# Substitutions in a minibinder against nuclear receptor 2C2-associated protein

The target is nuclear receptor 2C2-associated protein.

Target sequence: MPEAPLICSETASRVSSVLHRDAKQFGKKHMFDGSEETCWSSDQGSSQWVTLEFPQTVQVSRLQLQFQGGFACRLCTLEGCRKGEELVKILDFYPDDVHALQSFPVQGATLDRLRITFARSTDFFGRIVVYHLSVLGEKL

Starting binder sequence: DFYKILEILKKRVKKLLPHVSDRRIDNLFEILDASVDVFEGMDSSEEEEEEFLEYLLRIVAKFVNDMLNQ

Predicted starting complex, target first:
Amino acid sequence: MPEAPLICSETASRVSSVLHRDAKQFGKKHMFDGSEETCWSSDQGSSQWVTLEFPQTVQVSRLQLQFQGGFACRLCTLEGCRKGEELVKILDFYPDDVHALQSFPVQGATLDRLRITFARSTDFFGRIVVYHLSVLGEKL
Amino acid sequence: DFYKILEILKKRVKKLLPHVSDRRIDNLFEILDASVDVFEGMDSSEEEEEEFLEYLLRIVAKFVNDMLNQ
């Protein structure tokens, strides 16, 4: 089965913070709207993350992220779990500090909920800026 | 001071990248203004001010390079 986008209108999302708490301008929705002109921007700080909760169990095979260069990170941790369970580390991956869309393979992770933690921000004050986040795989 | 530098840089970037929308460029500079807000709220040495300027210039240069290679 070919990989397909897993994020849909029923996918619940949360983020660690939003710059100026201005969800209209910098909120999480901008990661999923296909626009290269709008983005999620976190606030300053050292703990930056995104969580997704899918309406059904999925098998994740790839993550894609597009950062704003200068507001990316050098280390991401993917955690996942089934409904009602605690998050467990699946893998670390290592983005480059560039604008281009980056792809990260995931060795068949079955989950209902995931969290991506962004560590070692390239920003002076720890912010993360993401234009696009996609999760690819198979609905189960 | 840093805000004035960013205004100058924004105008130059718009001139260098006529194929990139004003909204995309404005978005970057709004993000950078927020960095200046944080820095201006700190006590900083002359060395730290120089480091911050180099940081801002590096981000703008990276943006221009990325948009030209798009």

All structures and binding outcomes here are computed predictions, not measurements.

## Val38Leu

Val38, in the binder's second helix, rests against the target's Phe125. Leucine here is computed to be favorable, and the mutant becomes the incumbent. Leu38 keeps that contact and also reaches the target's Gln44, while binder Phe39 and Tyr55 give up some contacts with the same region. The longer side chain may fit a little better, but these mixed changes do not establish the cause.

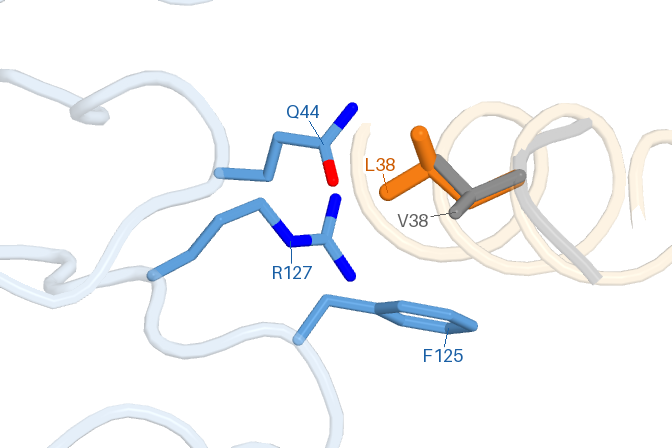
Val38Leu near target Gln44, Phe125 and Arg127, with the old side chain in gray, the new one in orange and target residues in blue. These views use one predicted model apiece and draw its polar contacts as dashes; the text goes by what most predictions agree on, which may be fewer bonds.

## Ser35Val

One helical turn earlier, binder Ser35 hydrogen-bonds to the target's Arg127. The valine mutant comes out far behind the incumbent in the prediction. Val35 touches target Phe71 and Phe125 but has no polar group to offer the arginine, and binder Arg24 also loses hydrogen bonds. Nonpolar contact apparently cannot replace a polar partner here.

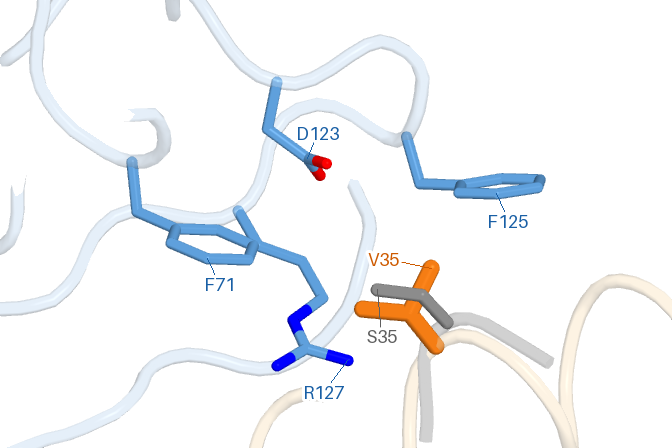
Ser35Val with target Phe71, Asp123, Phe125 and Arg127.

## Glu30Gln

Glu30, also in the binder's second helix, only grazes target Gln25 and Phe26 in the incumbent's model. Glutamine is computed to be neutral and is not kept. Gln30 hydrogen-bonds to Gln25, and since it has the same length as glutamate, the result suggests that the negative charge is dispensable.

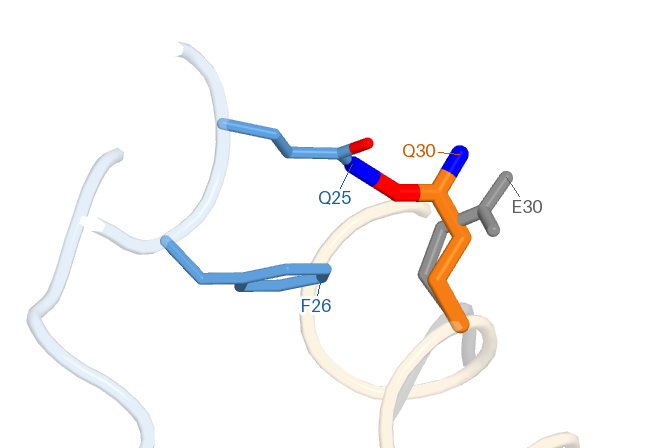
Glu30Gln beside target Gln25 and Phe26.

## Arg23Lys

Near the start of that helix, binder Arg23 lies against the target's Glu37. The lysine mutant comes out level in the prediction, so arginine stays. Lys23 makes the same contact, and either long, positive side chain seems adequate beside this acidic loop.

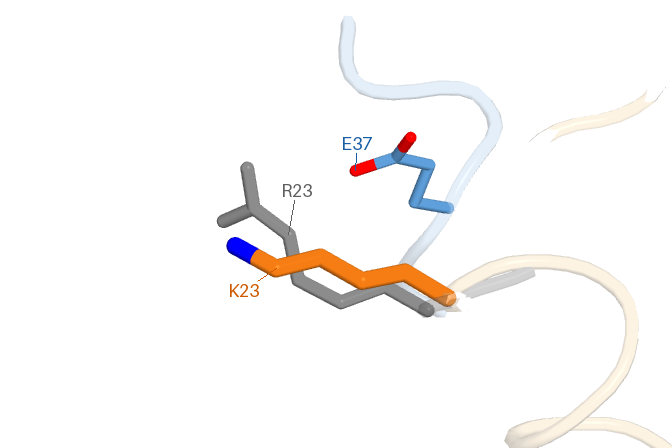
Arg23Lys next to target Glu37.

## Arg24Lys

Binder Arg24 hydrogen-bonds to the target's Glu36 backbone and to Gln68, His99 and Tyr131, and leans on Glu37 and Tyr131. With lysine, the mutant comes out ahead in the prediction and takes over as the incumbent, carrying Leu38 along.

Lys24 retains the backbone bond and the packing but drops the other hydrogen bonds in this model. Meanwhile binder Ser21 settles against Glu37, and binder Asn27 trades its bond to Tyr131 for bonds to target Gln25 and the Glu37 backbone. The smaller charged group may let its neighbors sit more comfortably.

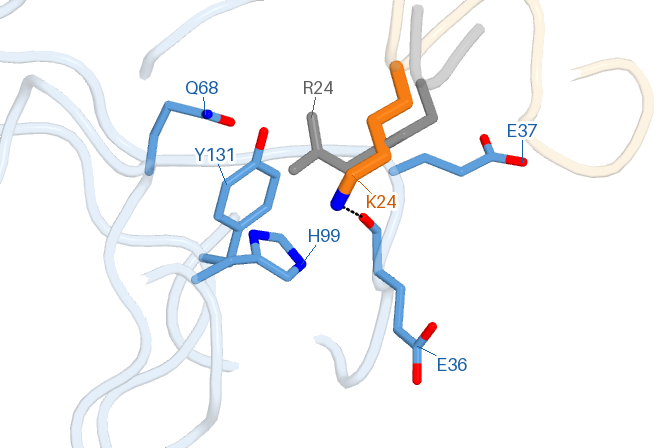
Arg24Lys among target Glu36, Glu37, Gln68, His99 and Tyr131.

## Ser35Asp

In the new incumbent, binder Ser35 touches target Phe125 and hydrogen-bonds to Arg127. Aspartate is computed to be strongly unfavorable. Asp35 forms a salt bridge with Arg127 and contacts Phe71 and Phe125, but it also sits close to the target's negative Asp123. Repulsion, together with the cost of removing water from a charge between aromatic rings, probably outweighs the salt bridge.

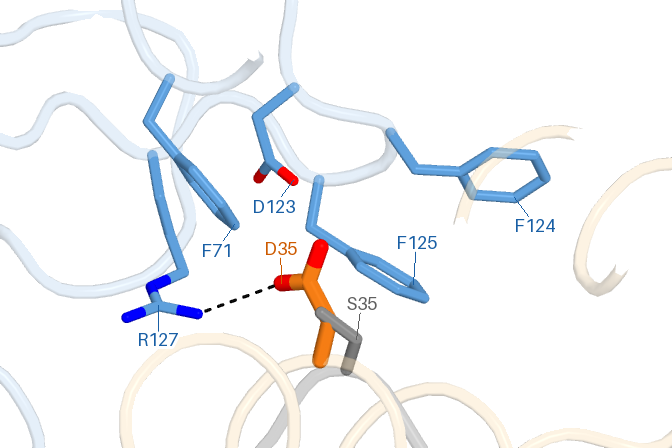
Ser35Asp with target Phe71, Asp123, Phe124, Phe125 and Arg127.

## Asn27Ser

Asn27, in the binder's second helix, hydrogen-bonds to target Gln25 and the Glu37 backbone while resting on Phe26. Serine puts the mutant behind in the prediction. Ser27 merely brushes Phe26 and makes neither bond, and binder Lys24 and Met42 lose some packing too. Serine is likely too short to reach the amide's partners.

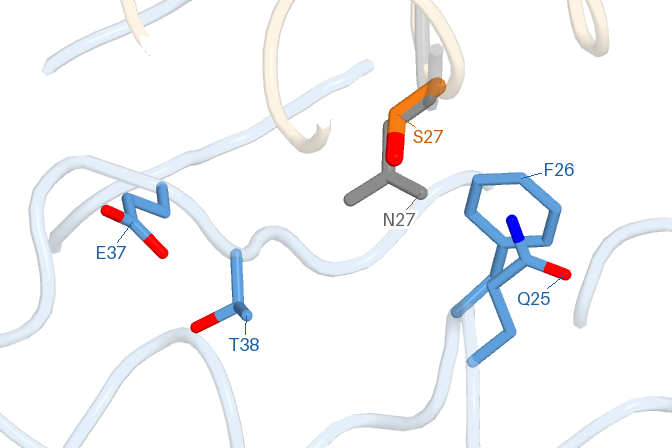
Asn27Ser near target Gln25, Phe26, Glu37 and Thr38.

## Leu28Lys

The next binder residue, Leu28, sits against the target's Gln68. Lysine here is computed to be unfavorable. Lys28 still touches Gln68 and adds hydrogen bonds to it and to the target's Gly69 backbone, while binder Ile59 loses contact with target Phe71. The new bonds may not repay the cost of placing a charge where leucine provided nonpolar packing.

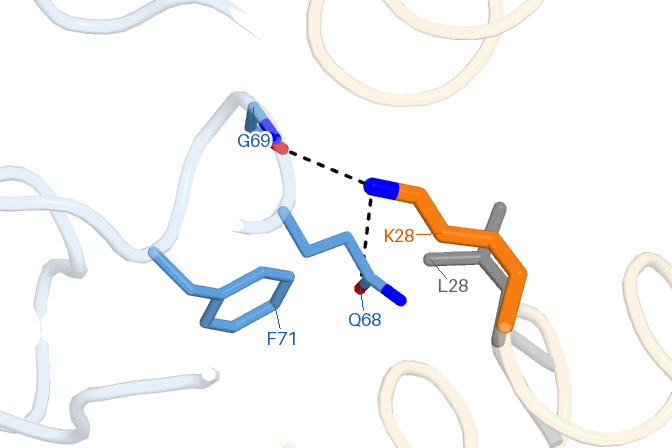
Leu28Lys beside target Gln68, Gly69 and Phe71.

## Glu30Asn

Binder Glu30 now hydrogen-bonds to target Gln25 and lies against Phe26. The asparagine mutant comes out behind the incumbent in the prediction. Asn30 hardly reaches either residue, and binder Asn27 loses its own bond to Gln25. Because glutamine was tolerated, the likely problem is the side chain being a carbon shorter, more than the loss of charge.

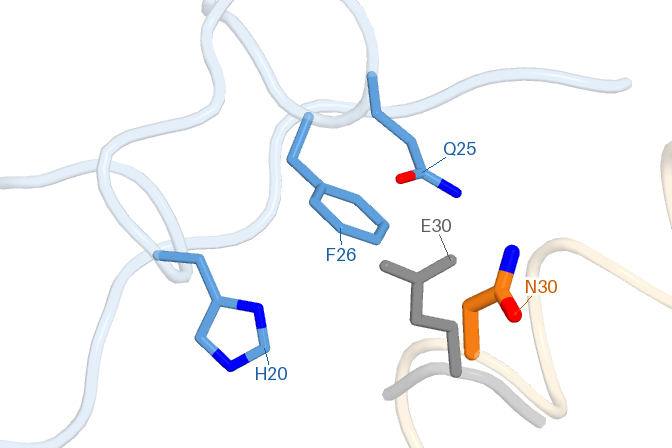
Glu30Asn near target His20, Gln25 and Phe26.

## Asn27Thr

This substitution replaces binder Asn27, which links target Gln25 and the Glu37 backbone and touches Phe26. Threonine is computed to be unfavorable. Thr27 makes only glancing contact with target Phe26, Glu37 and Cys39, and binder Lys24 slips off target Tyr131. As with serine, a hydroxyl close to the backbone seems unable to stand in for the amide.

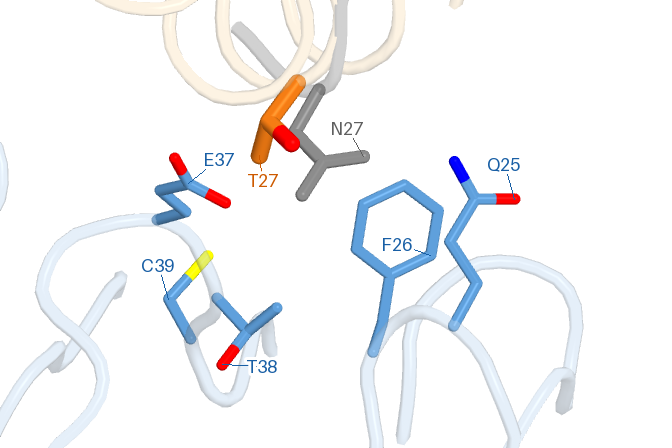
Asn27Thr with target Gln25, Phe26, Glu37, Thr38 and Cys39.

## Leu38Ala

Binder Leu38 contacts the target's Gln44 and Phe125. Trimming it to alanine leaves the prediction essentially unchanged, and leucine stays in the incumbent. Ala38 still touches Phe125 but no longer reaches Gln44. That contact therefore looks dispensable, and the contacts do not explain why leucine earlier came out ahead of valine.

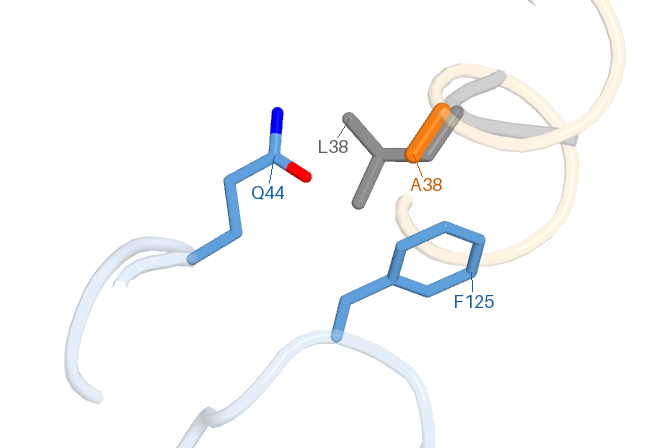
Leu38Ala beside target Gln44 and Phe125.

## Phe63Lys

Phe63, in the binder's third helix, lays its ring against the target's Gln68. The prediction puts the lysine mutant far behind. Lys63 hydrogen-bonds to Gln68 in place of the ring contact. A flexible, charged chain is probably a poor replacement for a broad nonpolar surface, much as at binder position 28, which faces the same glutamine.

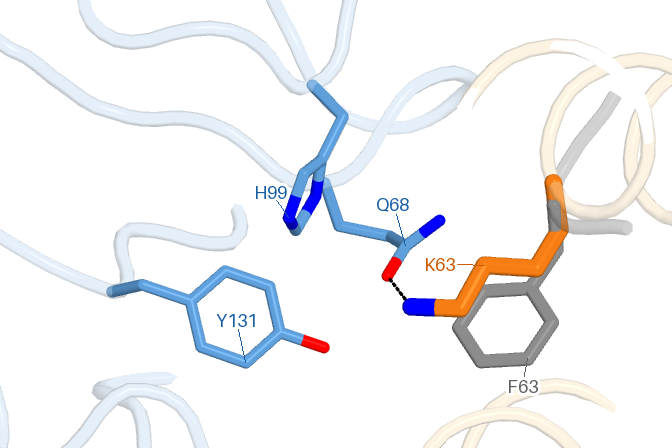
Phe63Lys near target Gln68, His99 and Tyr131.

## Ser35Asn

Binder Ser35, against target Phe125 and hydrogen-bonded to Arg127, is changed to asparagine. The substitution is computed to be favorable and joins Lys24 and Leu38 in a new incumbent.

Asn35 keeps both contacts and adds a hydrogen bond to the target's Asp123. A neutral amide can accept a bond from arginine and donate one to aspartate, which plausibly explains why it suits a site where the similarly shaped aspartate does not. The gain comes despite the loss of bonds between binder Asn27 and the target's Glu37 backbone, and between the backbone of binder Ile31 and Arg127.

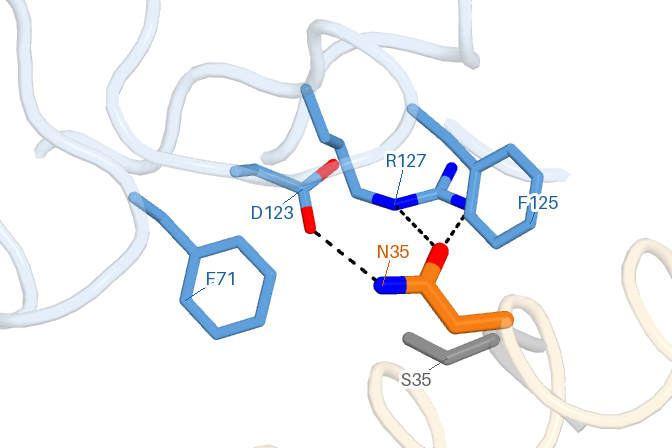
Ser35Asn with target Phe71, Asp123, Phe125 and Arg127.

## Ala34Met

The adjacent binder residue, Ala34, touches the target's Leu19. Methionine is computed to be highly unfavorable. Met34 extends to target His20 as well, but binder Ile31 loses contact with target Phe26, and binder Lys24 stops leaning on Glu37. The larger side chain may prop the helix away from its preferred position.

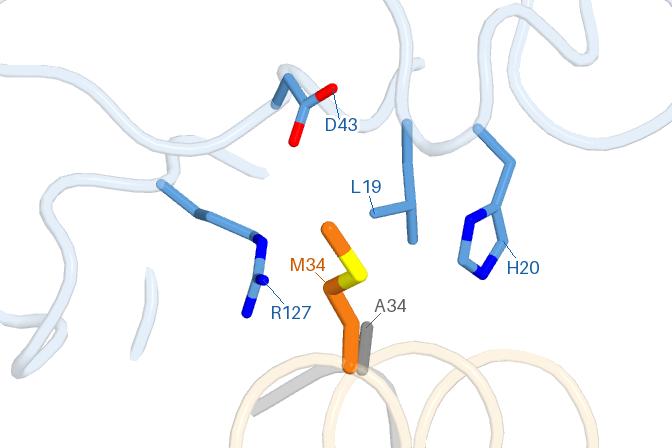
Ala34Met near target Leu19, His20, Asp43 and Arg127.

## Ile31Leu

Ile31, midway along the binder's second helix, nestles among target Phe26, Ser41, Phe71 and Val129. Its isomer leucine comes out far behind in the prediction. Leu31 loses Ser41, keeps the others and forms a backbone hydrogen bond to target Arg127. Contacts also shift around binder Ser21, Arg23 and Lys24. The pocket seems sensitive to where the side chain branches, although these modest changes do not fully explain so large a drop.

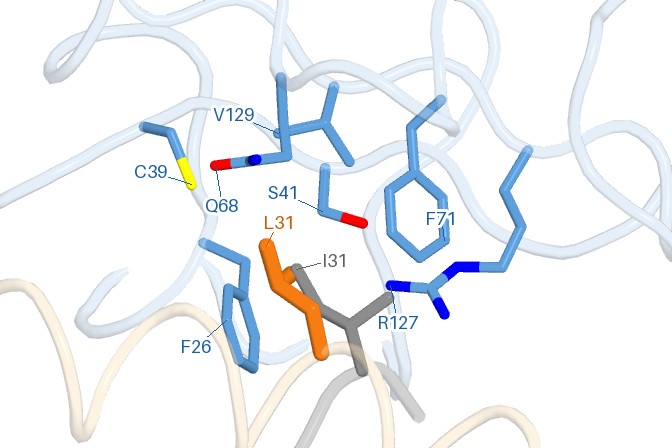
Ile31Leu among target Phe26, Cys39, Ser41, Gln68, Phe71, Arg127 and Val129.

## Phe63Ser

Binder Phe63, which covers the target's Gln68, is replaced by serine. This mutant is computed to be unfavorable. Ser63 hydrogen-bonds to Gln68, while binder Met67 loses contact with target His99. Both polar replacements gain a bond and still fall behind, which suggests that the ring's packing matters more. Lysine's charge may account for its larger penalty.

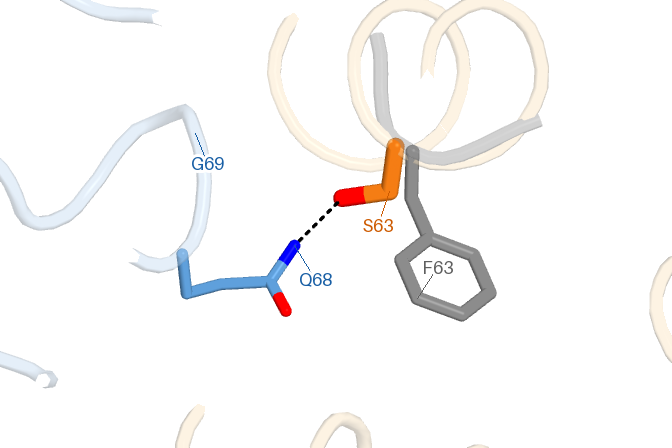
Phe63Ser beside target Gln68 and Gly69.

## Ile59Leu

A turn earlier in the binder's third helix, Ile59 rests on the target's Gly70. Leucine comes out about even in the prediction and is not carried forward. Leu59 touches both Gly70 and Phe71. Unlike position 31, this site appears to accept either branching pattern.

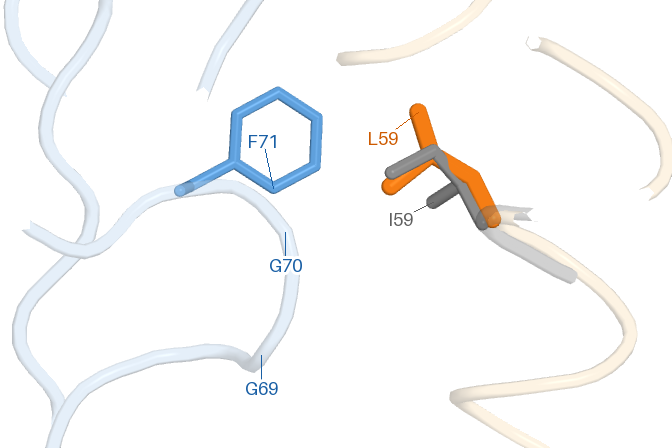
Ile59Leu along target Gly69, Gly70 and Phe71.

## Asn27His

In the current incumbent, binder Asn27 hydrogen-bonds to target Gln25 and touches Phe26. Histidine is computed to be strongly unfavorable. His27 contacts target Phe26 and Cys39 and bonds to Ser41 instead of Gln25, while binder Leu28 loses its contact with target Gln68. Every replacement tried here gives up the Gln25 bond, and the bulky ring may also displace its neighbors.

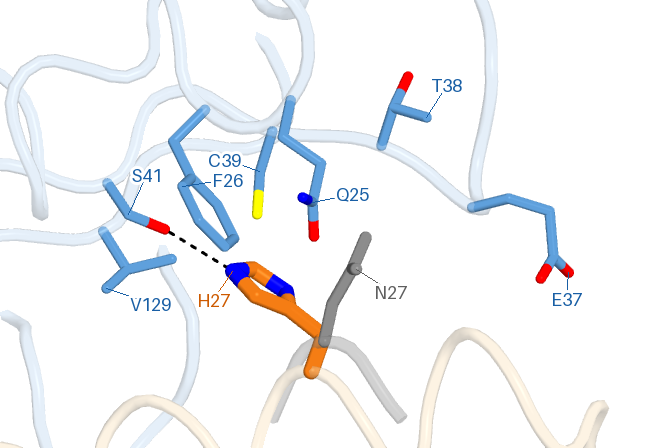
Asn27His among target Gln25, Phe26, Glu37, Thr38, Cys39, Ser41 and Val129.

## Asn35Val

Binder Asn35 bridges the target's Asp123 and Arg127 and lies against Phe125. With valine, the mutant comes out far behind in the prediction. Val35 touches target Phe71 and Phe125 but bonds to neither charged residue. This repeats the result of replacing serine with valine and supports the inference that the site needs a hydrogen-bonding side chain.

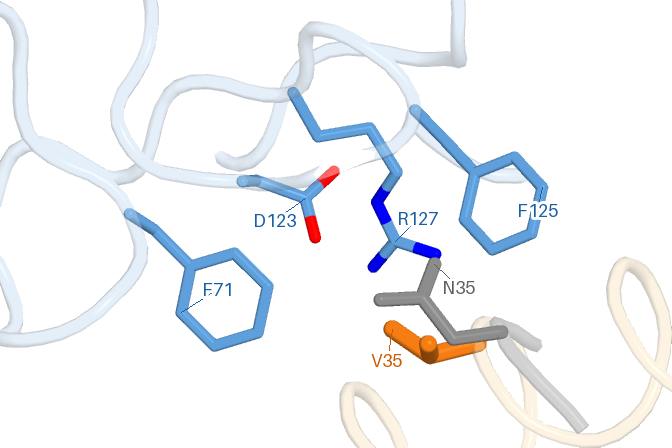
Asn35Val with target Phe71, Asp123, Phe125 and Arg127.

## The best design

The best design carries Arg24Lys/Ser35Asn/Val38Leu. It comes out far ahead of the starting binder in the prediction, and its interface is modelled with confidence.

Final binder sequence: DFYKILEILKKRVKKLLPHVSDRKIDNLFEILDANVDLFEGMDSSEEEEEEFLEYLLRIVAKFVNDMLNQ

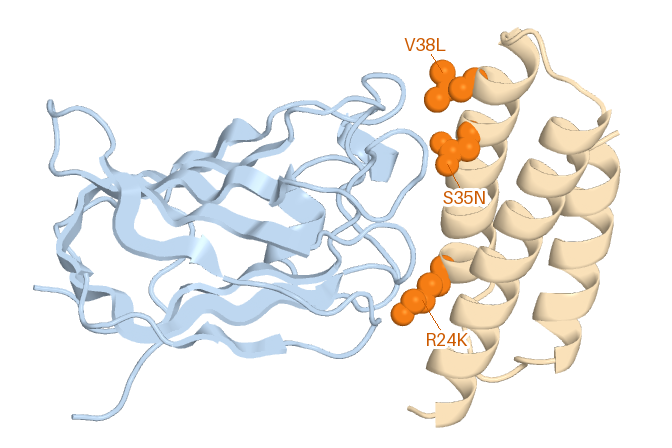
The final complex, with the target in pale blue, the binder in pale orange and the side chains that differ from the start as orange spheres.

## What the predictions favor against this target

The binder's second helix carries much of the modelled interface. At its center, the predictions favor isoleucine over leucine at position 31, in the pocket of target Phe26, Ser41, Phe71 and Val129, and a small residue at 34 against target Leu19. Position 35 prefers a neutral polar side chain, with asparagine bridging target Asp123 and Arg127. Valine and aspartate are both heavily penalized there.

Earlier in that helix, lysine is favored over arginine at 24, beside target Glu36, Glu37 and Tyr131, and in the final model it also bonds to His99. Facing target Gln25 and Phe26, position 27 does best with asparagine, and position 30 needs the reach of glutamate or glutamine.

The target's Gln68 is best covered by nonpolar side chains, binder Leu28 and Phe63. Other positions are more permissive: 23 takes arginine or lysine, 38 leucine or alanine, and 59 isoleucine or leucine. Binder Leu32, Met42, Tyr55, Lys62, Asp66 and Met67 also contact the target, but their preferences are untested.

Overall, the predictions argue against extra bulk at 27 or 34, shorter side chains at 27 or 30, negative charge beside the target's Asp123, and giving up nonpolar packing at Gln68 for new hydrogen bonds.